A tyrosine near the start of a helix is the landmark of this site on the target, a YlbF family regulator from Eubacteriales. Around it lies a mostly helical surface that mixes hydrophobic side chains with amides and a few charges. The binder was a nanobody, and residues are numbered sequentially along each chain, with no antibody scheme applied.

Target: MRQVINESKQLNEHIRASEEYRTYLRTKQALLENEELSRHLQEFRAKNYELQNRQGVNPYDEMIELTREYDELLHNSVVSDFLQAEQQICKLLQRVFDSIAEGLEFDYINE

Starting nanobody: QVQLQESGGGLVQAGGSLRLSCAASGNPSVLDYAGWYRQAPGKEREFVAAINFVDNTIYADSVKGRFTISRDNAKNTVYLQMNSLKPEDTAVYYCASGEKGYWGQGTQVTVSS

Co-folded model of the target and the binder:
């Protein structure tokens, strides 16, 4: 147990030192310094979250419609840089989690 | 002409993983919007995941946390990483792209218990 936890803490340190995480922090800071862009992006994300939770009839077309509504915001360079950086750190984390979970098996006691 | 080619399907044990690929040819903007659907025998085609040009994503509740859609623009390819697979994930998986709804031919995924 203790060795596994220590290695996971080392992994966290490497993630925090990664270019993906550092770029995420820099682009996030630039976005947060612009209140108007930050507010608009929060609005877009709230609507996207509602779309995901609503279990809509045609989520593909609904995603397209929402994205078109926010086209100007999503093409703004400060917003675009942040979203791209965020996506890169999320991809890194997903690969890390997949690697940690790979090959883990549990046997359940069947009745 | 837009063409979509799925690959990566196959037979896998429950709890396993597969990565599906959808390679696009033709119009460069065809992958600005892309997604995955699936159809099990005797069932309606159902939504699995979608991604837009800013890599914003949507997932069906049944696959959230287990499946990940992604895109590689350099390869004109969309991926579906499927982890912790269950027998109920057994279906033909279809790639969709573009605003007009281009479709691939499908790739079979079979998850044995």
């Amino acid at each position: 147990m203790r060795q596994v936890i220590n290695e996971s803490k080392q992994l966290n340190e490497h993630i925090r030192a990664s270019e993906e995480y550092r770029t995420y922090l820099r682009t996030k800071q630039a976005l947060l310094e612009n209140e108007e862009l930050s507010r608009h992006l929060q609005e877009f994300r709230a609507k996207n979250y509602e779309l995901q939770n609503r279990q809509g009839v045609n989520p593909y077309d609904e995603m397209i419609e929402l994205t078109r509504e926010y086209d100007e915001l999503l093409h703004n360079s400060v917003v675009s840089d942040f979203l791209q950086a965020e996506q890169q750190i999320c991809k890194l984390l997903q690969r890390v989690f997949d690697s940690i979970a790979e090959g883990l098996e549990f046997d359940y006691i069947n009745e | 002409q837009v063409q979509l080619q799925e690959s990566g399907g196959g037979l896998v044990q429950a709890g396993g993983s597969l990565r599906l690929s959808c390679a696009a040819s033709g119009n460069p903007s065809v992958l600005d919007y892309a997604g995955w659907y699936r159809q099990a025998p005797g069932k309606e085609r159902e939504f699995v995941a979608a991604i837009n040009f800013v890599d914003n994503t949507i997932y069906a509740d049944s696959v959230k946390g287990r499946f990940t859609i992604s895109r590689d623009n350099a390869k004109n390819t969309v991926y579906l990483q499927m982890n912790s697979l269950k027998p109920e994930d057994t279906a033909v998986y279809y790639c969709a792209s573009g605003e007009k709804g281009y479709w691939g031919q499908g790739t079979q995924v079979t998850v044995s218990s």

Nobody measured binding here, and every structure and outcome below came from computational prediction. Each round tested an edit on the best design so far, which I'll call the parent.

The first round changed the binder's E to V at position 99, in CDR3. The glutamate had rested against target I64 and formed a salt bridge with target R68. The predicted outcome for binding was a large decline. The variant could not be placed reliably on the target. Valine is short and uncharged, so losing the partner for R68 was the likely cost.

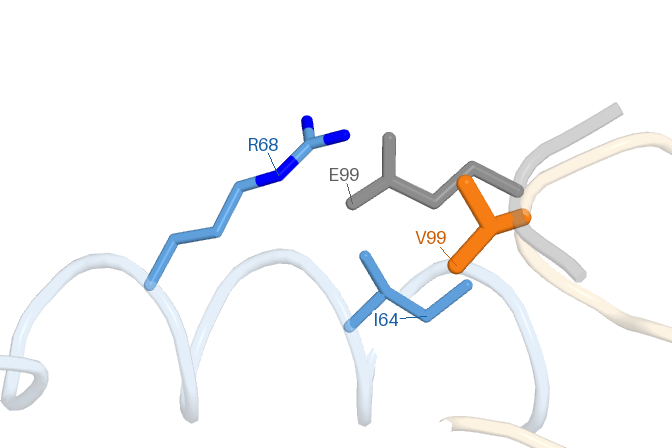
E to V at position 99, laid onto the parent's pose near target I64 and R68, with the old side chain gray, the new one orange and target residues blue. Dashes in these pictures mark polar contacts in a single prediction; the text counts only contacts that most of the models share.

Next came Y to A at position 33, in CDR1. This tyrosine lay against the target's I64, T67 and landmark Y60, and its backbone hydrogen-bonded to Y60. Predicted binding after the edit was reduced, and the pose became uncertain. Alanine keeps the backbone, which suggested that the ring's coverage of the helix mattered.

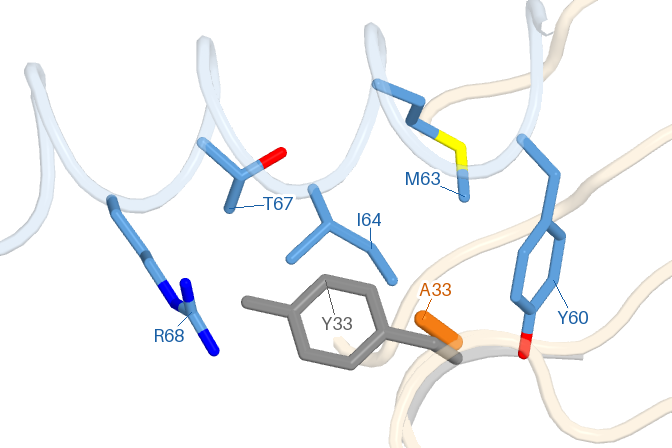
Y to A at position 33, laid onto the parent's pose, with target Y60, M63, I64, T67 and R68.

In CDR2, the edit was N to V at position 52, where the asparagine touched target M63 and hydrogen-bonded to target T67. Incorporating valine was predicted to reduce affinity sharply, and no dependable binding mode emerged. Valine might suit a neighboring methionine, but its side chain cannot hydrogen-bond, so it probably left the T67 hydroxyl without a partner.

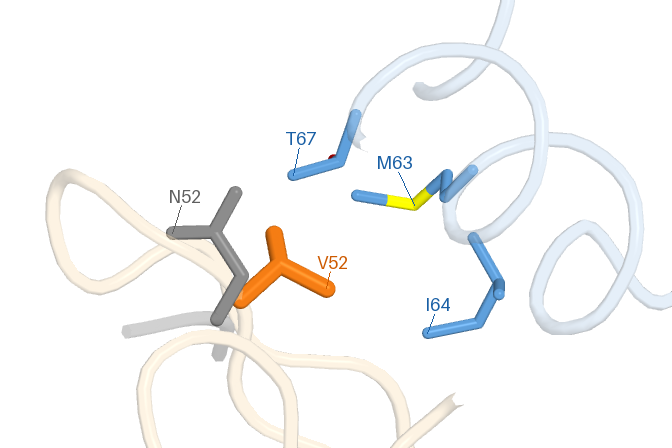
N to V at position 52, with target M63, I64 and T67.

Another CDR2 round tried A to W at position 50, whose methyl group sat against target M63. The short version: likely much worse binding. The prediction did not settle on a trustworthy complex. An alanine that already reaches the target leaves little spare room, and I suspect the indole could not fit.

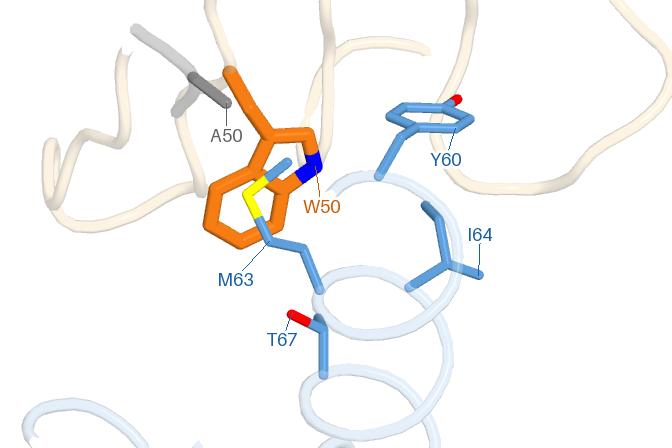
A to W at position 50, with target Y60, M63, I64 and T67.

Back in CDR3 came G to E at position 98, where the binder's backbone hydrogen-bonded to target Y60. With glutamate, modelled binding came out far weaker than for the parent, with no reliable pose. A side chain may have crowded this close approach or restricted the loop, and a negative charge near target D61 could have added to the trouble.

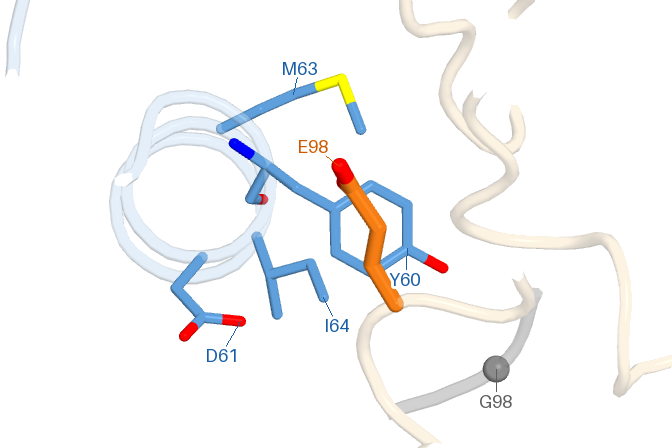
G to E at position 98, laid onto the parent's pose, with target Y60, D61, M63 and I64.

One residue earlier, the binder was changed from S to W at position 97. The serine only grazed target Y60. The computed outcome was a steep decline in binding, and the docking became doubtful. So faint a contact explains little, though tryptophan may have obstructed Y60 or reshaped CDR3.

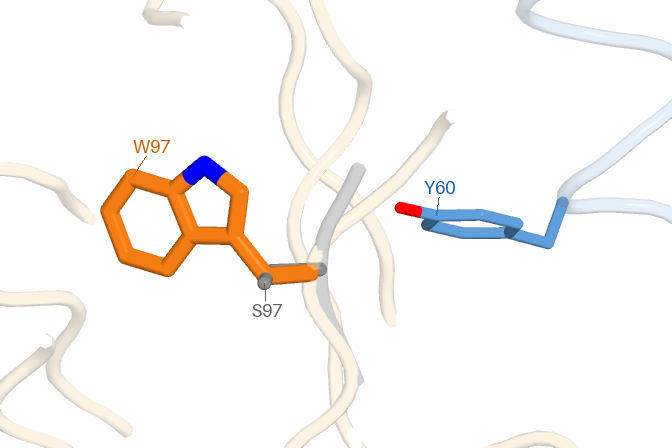
S to W at position 97, laid onto the parent's pose, with target Y60.

The following round made I to S at position 58, in CDR2. The isoleucine nestled against the target's L51, Q52 and M63. Predicted binding after this edit was greatly reduced, and the model gave no convincing placement. A small polar side chain presumably left that largely greasy patch uncovered.

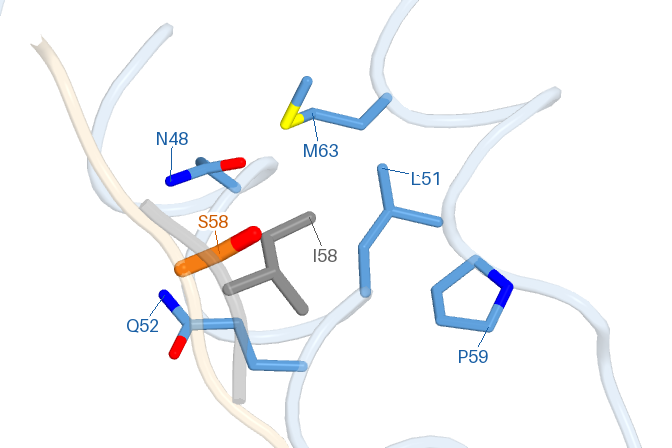
I to S at position 58, with target N48, L51, Q52, P59 and M63.

Then came I to T at position 58, replacing the same contact with target L51, Q52 and M63. Threonine was predicted to cut affinity heavily, again without a dependable pose. It keeps isoleucine's branching but is shorter and more polar, so the patch seemed to need more hydrophobic bulk.

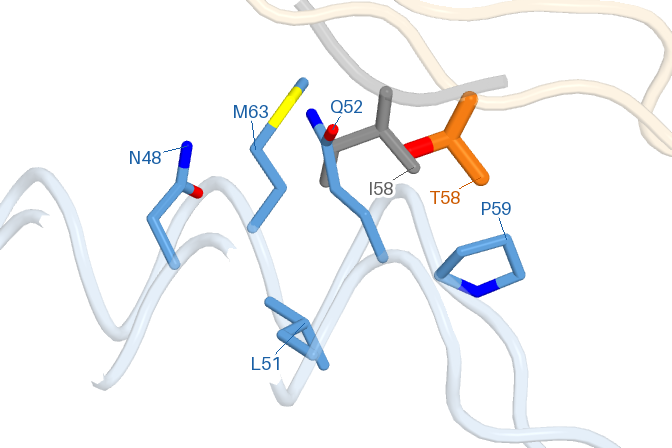
I to T at position 58, with target N48, L51, Q52, P59 and M63.

Elsewhere in CDR2, the edit was F to Y at position 53. The phenylalanine lay across the target's T67, L74 and H75. In short, the prediction was much better binding, and this variant became the parent. Tyrosine kept all of those contacts and added a hydrogen bond to target D71. The likely reason for the gain was that the ring stayed seated while its new hydroxyl found a carboxylate, an excellent acceptor.

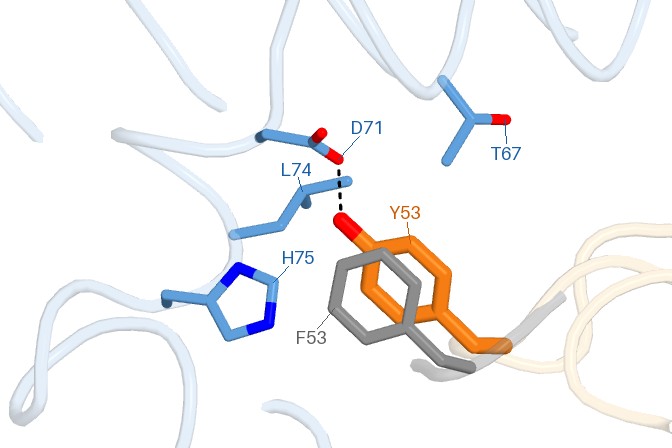
F to Y at position 53, with target T67, D71, L74 and H75.

With Y53 in place, the next edit was Y to E at position 59, a CDR2 residue whose backbone hydrogen-bonded to target Q55. Modelled binding came out far weaker than for the parent, and the complex was poorly defined. A backbone contact does not explain that well. The new charge, or a disturbance within the nanobody, may have been responsible.

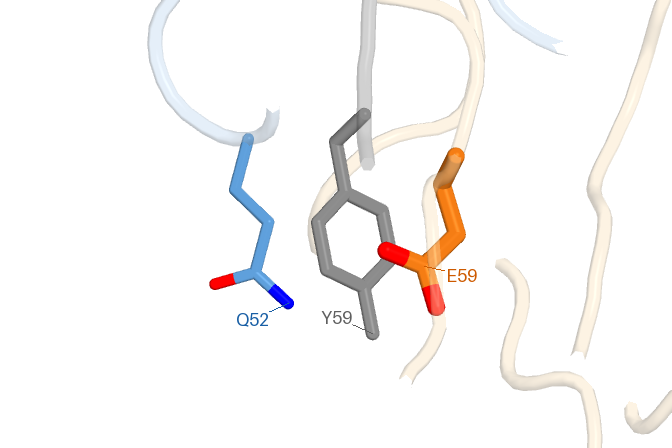
Y to E at position 59, with target Q52.

The edit I to T at position 58 was then made on the new parent, where isoleucine still met target L51, Q52 and M63. The predicted outcome was a large decline, with no secure placement. The gain from binder Y53 evidently could not make up for stripping bulk from this patch.

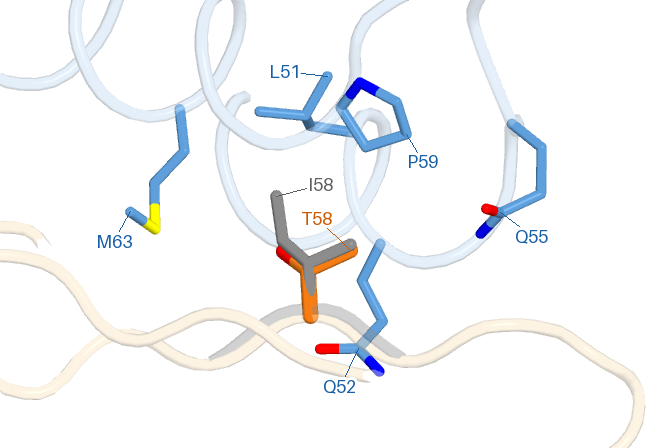
I to T at position 58, laid onto the parent's pose, with target L51, Q52, Q55, P59 and M63.

The next round took V to W at position 54, in CDR2. Valine touched a hydrophobic cluster made of target F44, L74 and L83. Computed binding after the edit was severely reduced, and the pose was unreliable. Tryptophan is hydrophobic too, so its size and shape were the more plausible problem.

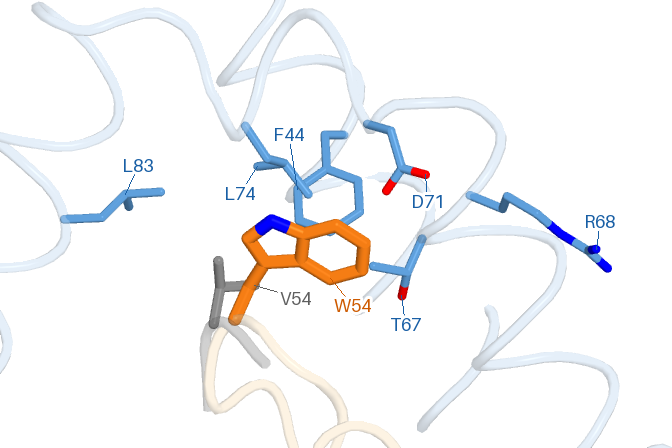
V to W at position 54, laid onto the parent's pose, with target F44, T67, R68, D71, L74 and L83.

Then came Y to M at position 59, the binder residue with the backbone bond to target Q55. Incorporating methionine was predicted to leave affinity about the same, so the parent stayed. M59 made no consistent contact with the target, while binder I58 picked up target P59. Apparently neither the ring nor the Q55 bond was essential, so losing them was unlikely to account for the glutamate result.

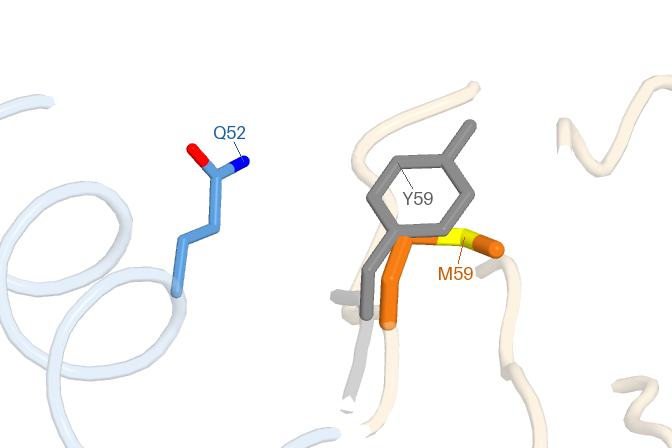
Y to M at position 59, with target Q52.

CDR1 was revisited with Y to T at position 33, replacing the ring that met target Y60, I64 and T67 and whose backbone bonded to Y60. The short version: likely far worse binding. No credible pose was found. Threonine offers a hydroxyl, but it probably lacked the reach and flat surface to cover the helix.

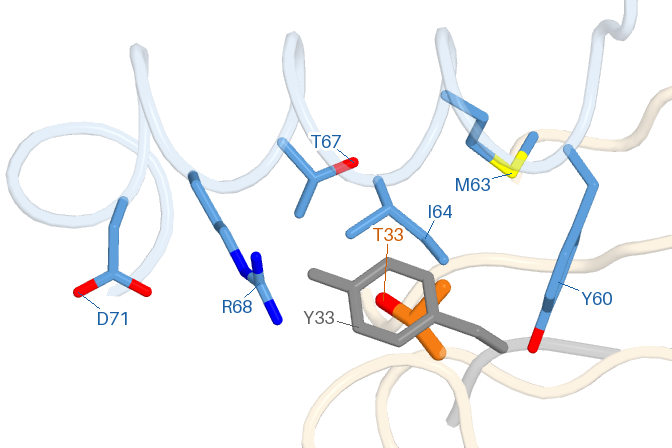
Y to T at position 33, with target Y60, M63, I64, T67, R68 and D71.

In CDR2, the next edit was T to S at position 57, where threonine only brushed target N48 and Q52. With serine, predicted binding came out about equal to the parent's, and the edit was not kept. The S57 backbone hydrogen-bonded to target Q52, while binder N56 gained a hydrogen bond to target N48 and lost touch with target F44. These shifts may have cancelled, and the threonine methyl seemed to matter little.

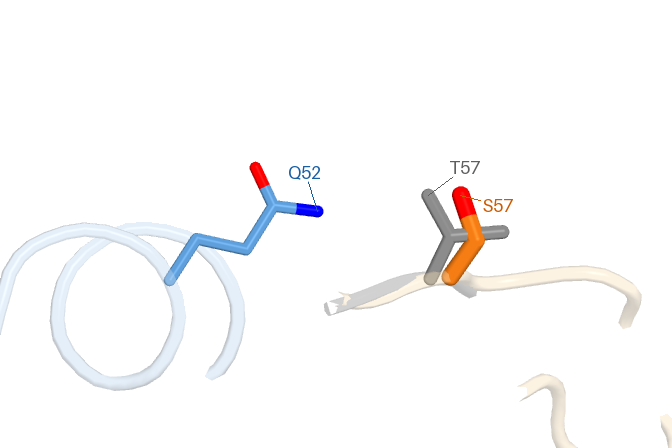
T to S at position 57, with target Q52.

The binder was next changed from Y to W at position 59, again at the backbone link to target Q55. The modelled outcome was essentially no change, and the parent stayed. W59 lay against target Q52 and made backbone hydrogen bonds to both Q52 and Q55, and binder D55 settled against target Q87. However, binder N56 lost target F44, and binder K64 lost a hydrogen bond to the target's Q52 backbone. It looked like an even trade at a position that tolerated large neutral residues.

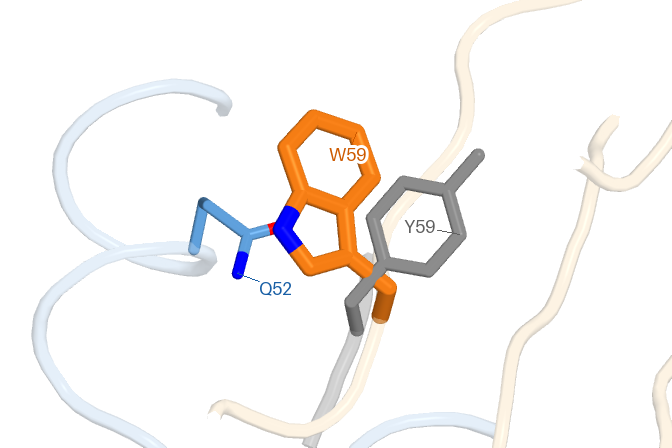
Y to W at position 59, with target Q52.

Another round tried Y to H at position 33, at the binder's contact with target Y60, I64 and T67. Predicted binding after the edit was much reduced, with no well-supported pose. Histidine is aromatic but smaller and more polar. Together with alanine and threonine, it suggested that this spot needed a broad, fairly hydrophobic ring.

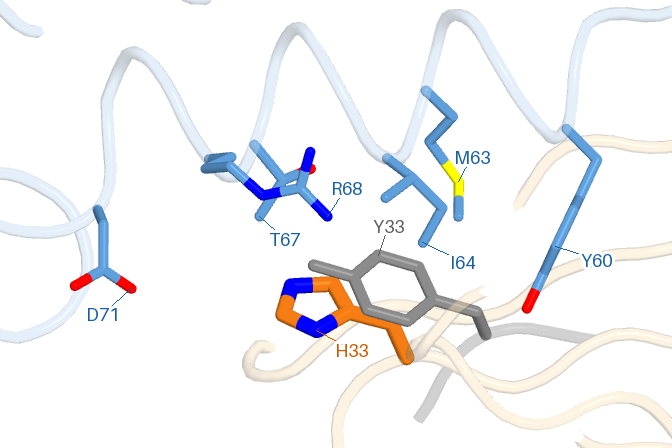
Y to H at position 33, laid out with target Y60, M63, I64, T67, R68 and D71.

Then came I to Y at position 58, over target L51, Q52 and M63. Incorporating tyrosine was predicted to boost affinity, and this variant became the parent. Y58 kept those contacts, extended to target N48 and P59, and hydrogen-bonded to N48. Binder Y33 gained target M63, and framework Y37 gained contact and a hydrogen bond with target N58, although framework F47 lost target Y60. Serine and threonine had also offered hydroxyls, so the likely advantage was a ring that covered the patch while carrying its hydroxyl out to an amide.

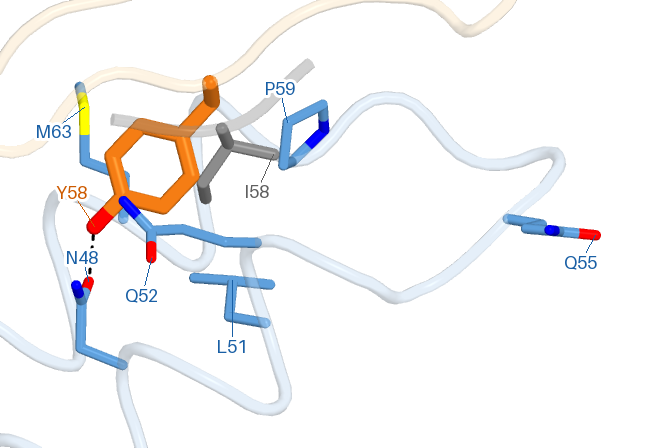
I to Y at position 58, with target N48, L51, Q52, Q55, P59 and M63.

On the parent carrying Y53 and Y58, the edit was G to R at position 98, the site of a backbone hydrogen bond to target Y60. In short, the prediction was much worse binding. Yet arginine kept that bond, leaned against Y60 and formed a salt bridge with target D61, and binder F47 regained Y60. What disappeared was binder Y37's contact and hydrogen bond with target N58. The contacts alone do not explain so large a drop, but since both charges fared badly here, glycine's small size or flexibility was probably what counted.

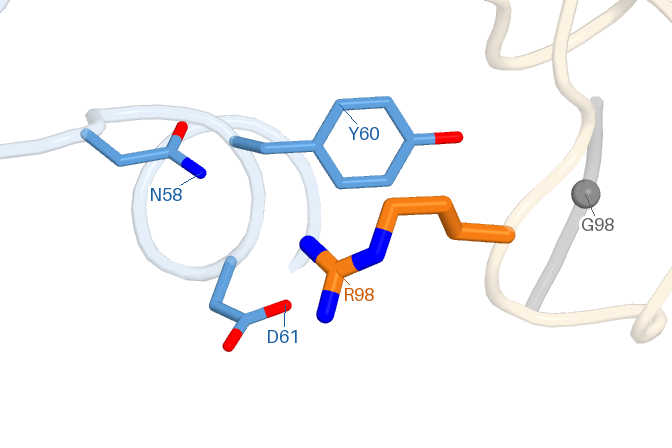
G to R at position 98, with the parent laid onto the new pose and target N58, Y60 and D61 drawn.

The best design overall carried two edits, F to Y at position 53 and I to Y at position 58. It was predicted to bind far better than the starting nanobody, and its modelled interface was confident.

Final nanobody: QVQLQESGGGLVQAGGSLRLSCAASGNPSVLDYAGWYRQAPGKEREFVAAINYVDNTYYADSVKGRFTISRDNAKNTVYLQMNSLKPEDTAVYYCASGEKGYWGQGTQVTVSS

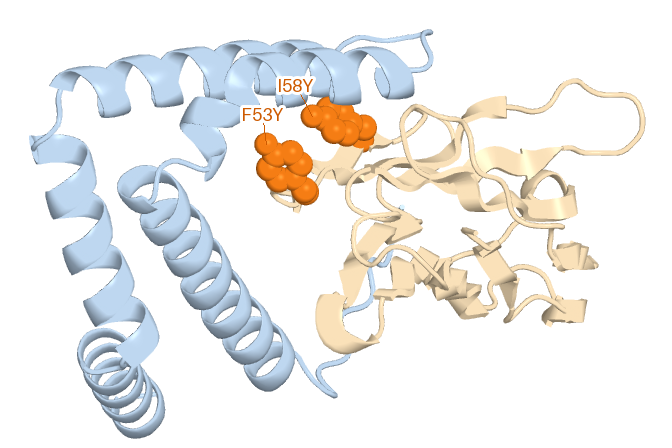
The whole final complex, with the target pale blue, the binder pale orange and the side chains that differ from the start as orange spheres.

For this target, the predictions favored rings that covered a hydrophobic patch and delivered a hydroxyl to a polar residue at its edge. Binder Y53 did that over target T67, L74 and H75 while bonding to D71, and binder Y58 did it over target L51, P59 and M63 while bonding to N48. They also favored keeping tyrosine at binder position 33 against target M63, I64 and T67, a hydrogen-bonding side chain at 52 for target T67, and an acid at 99 for target R68. Binder framework residues Y37 and F47 met the target around N58 and P59, and binder D55 bonded to target Q87, but none of them was edited.

Elsewhere, the predictions favored keeping the binder's small residues: A50, V54, S97 and G98. The edits to avoid were tryptophan at 50, 54 or 97, a charged side chain at 98, valine at 52 or 99, and smaller residues at 33 or 58. Position 57 accepted serine and position 59 accepted methionine or tryptophan, all without predicted benefit, while glutamate at 59 was strongly disfavored.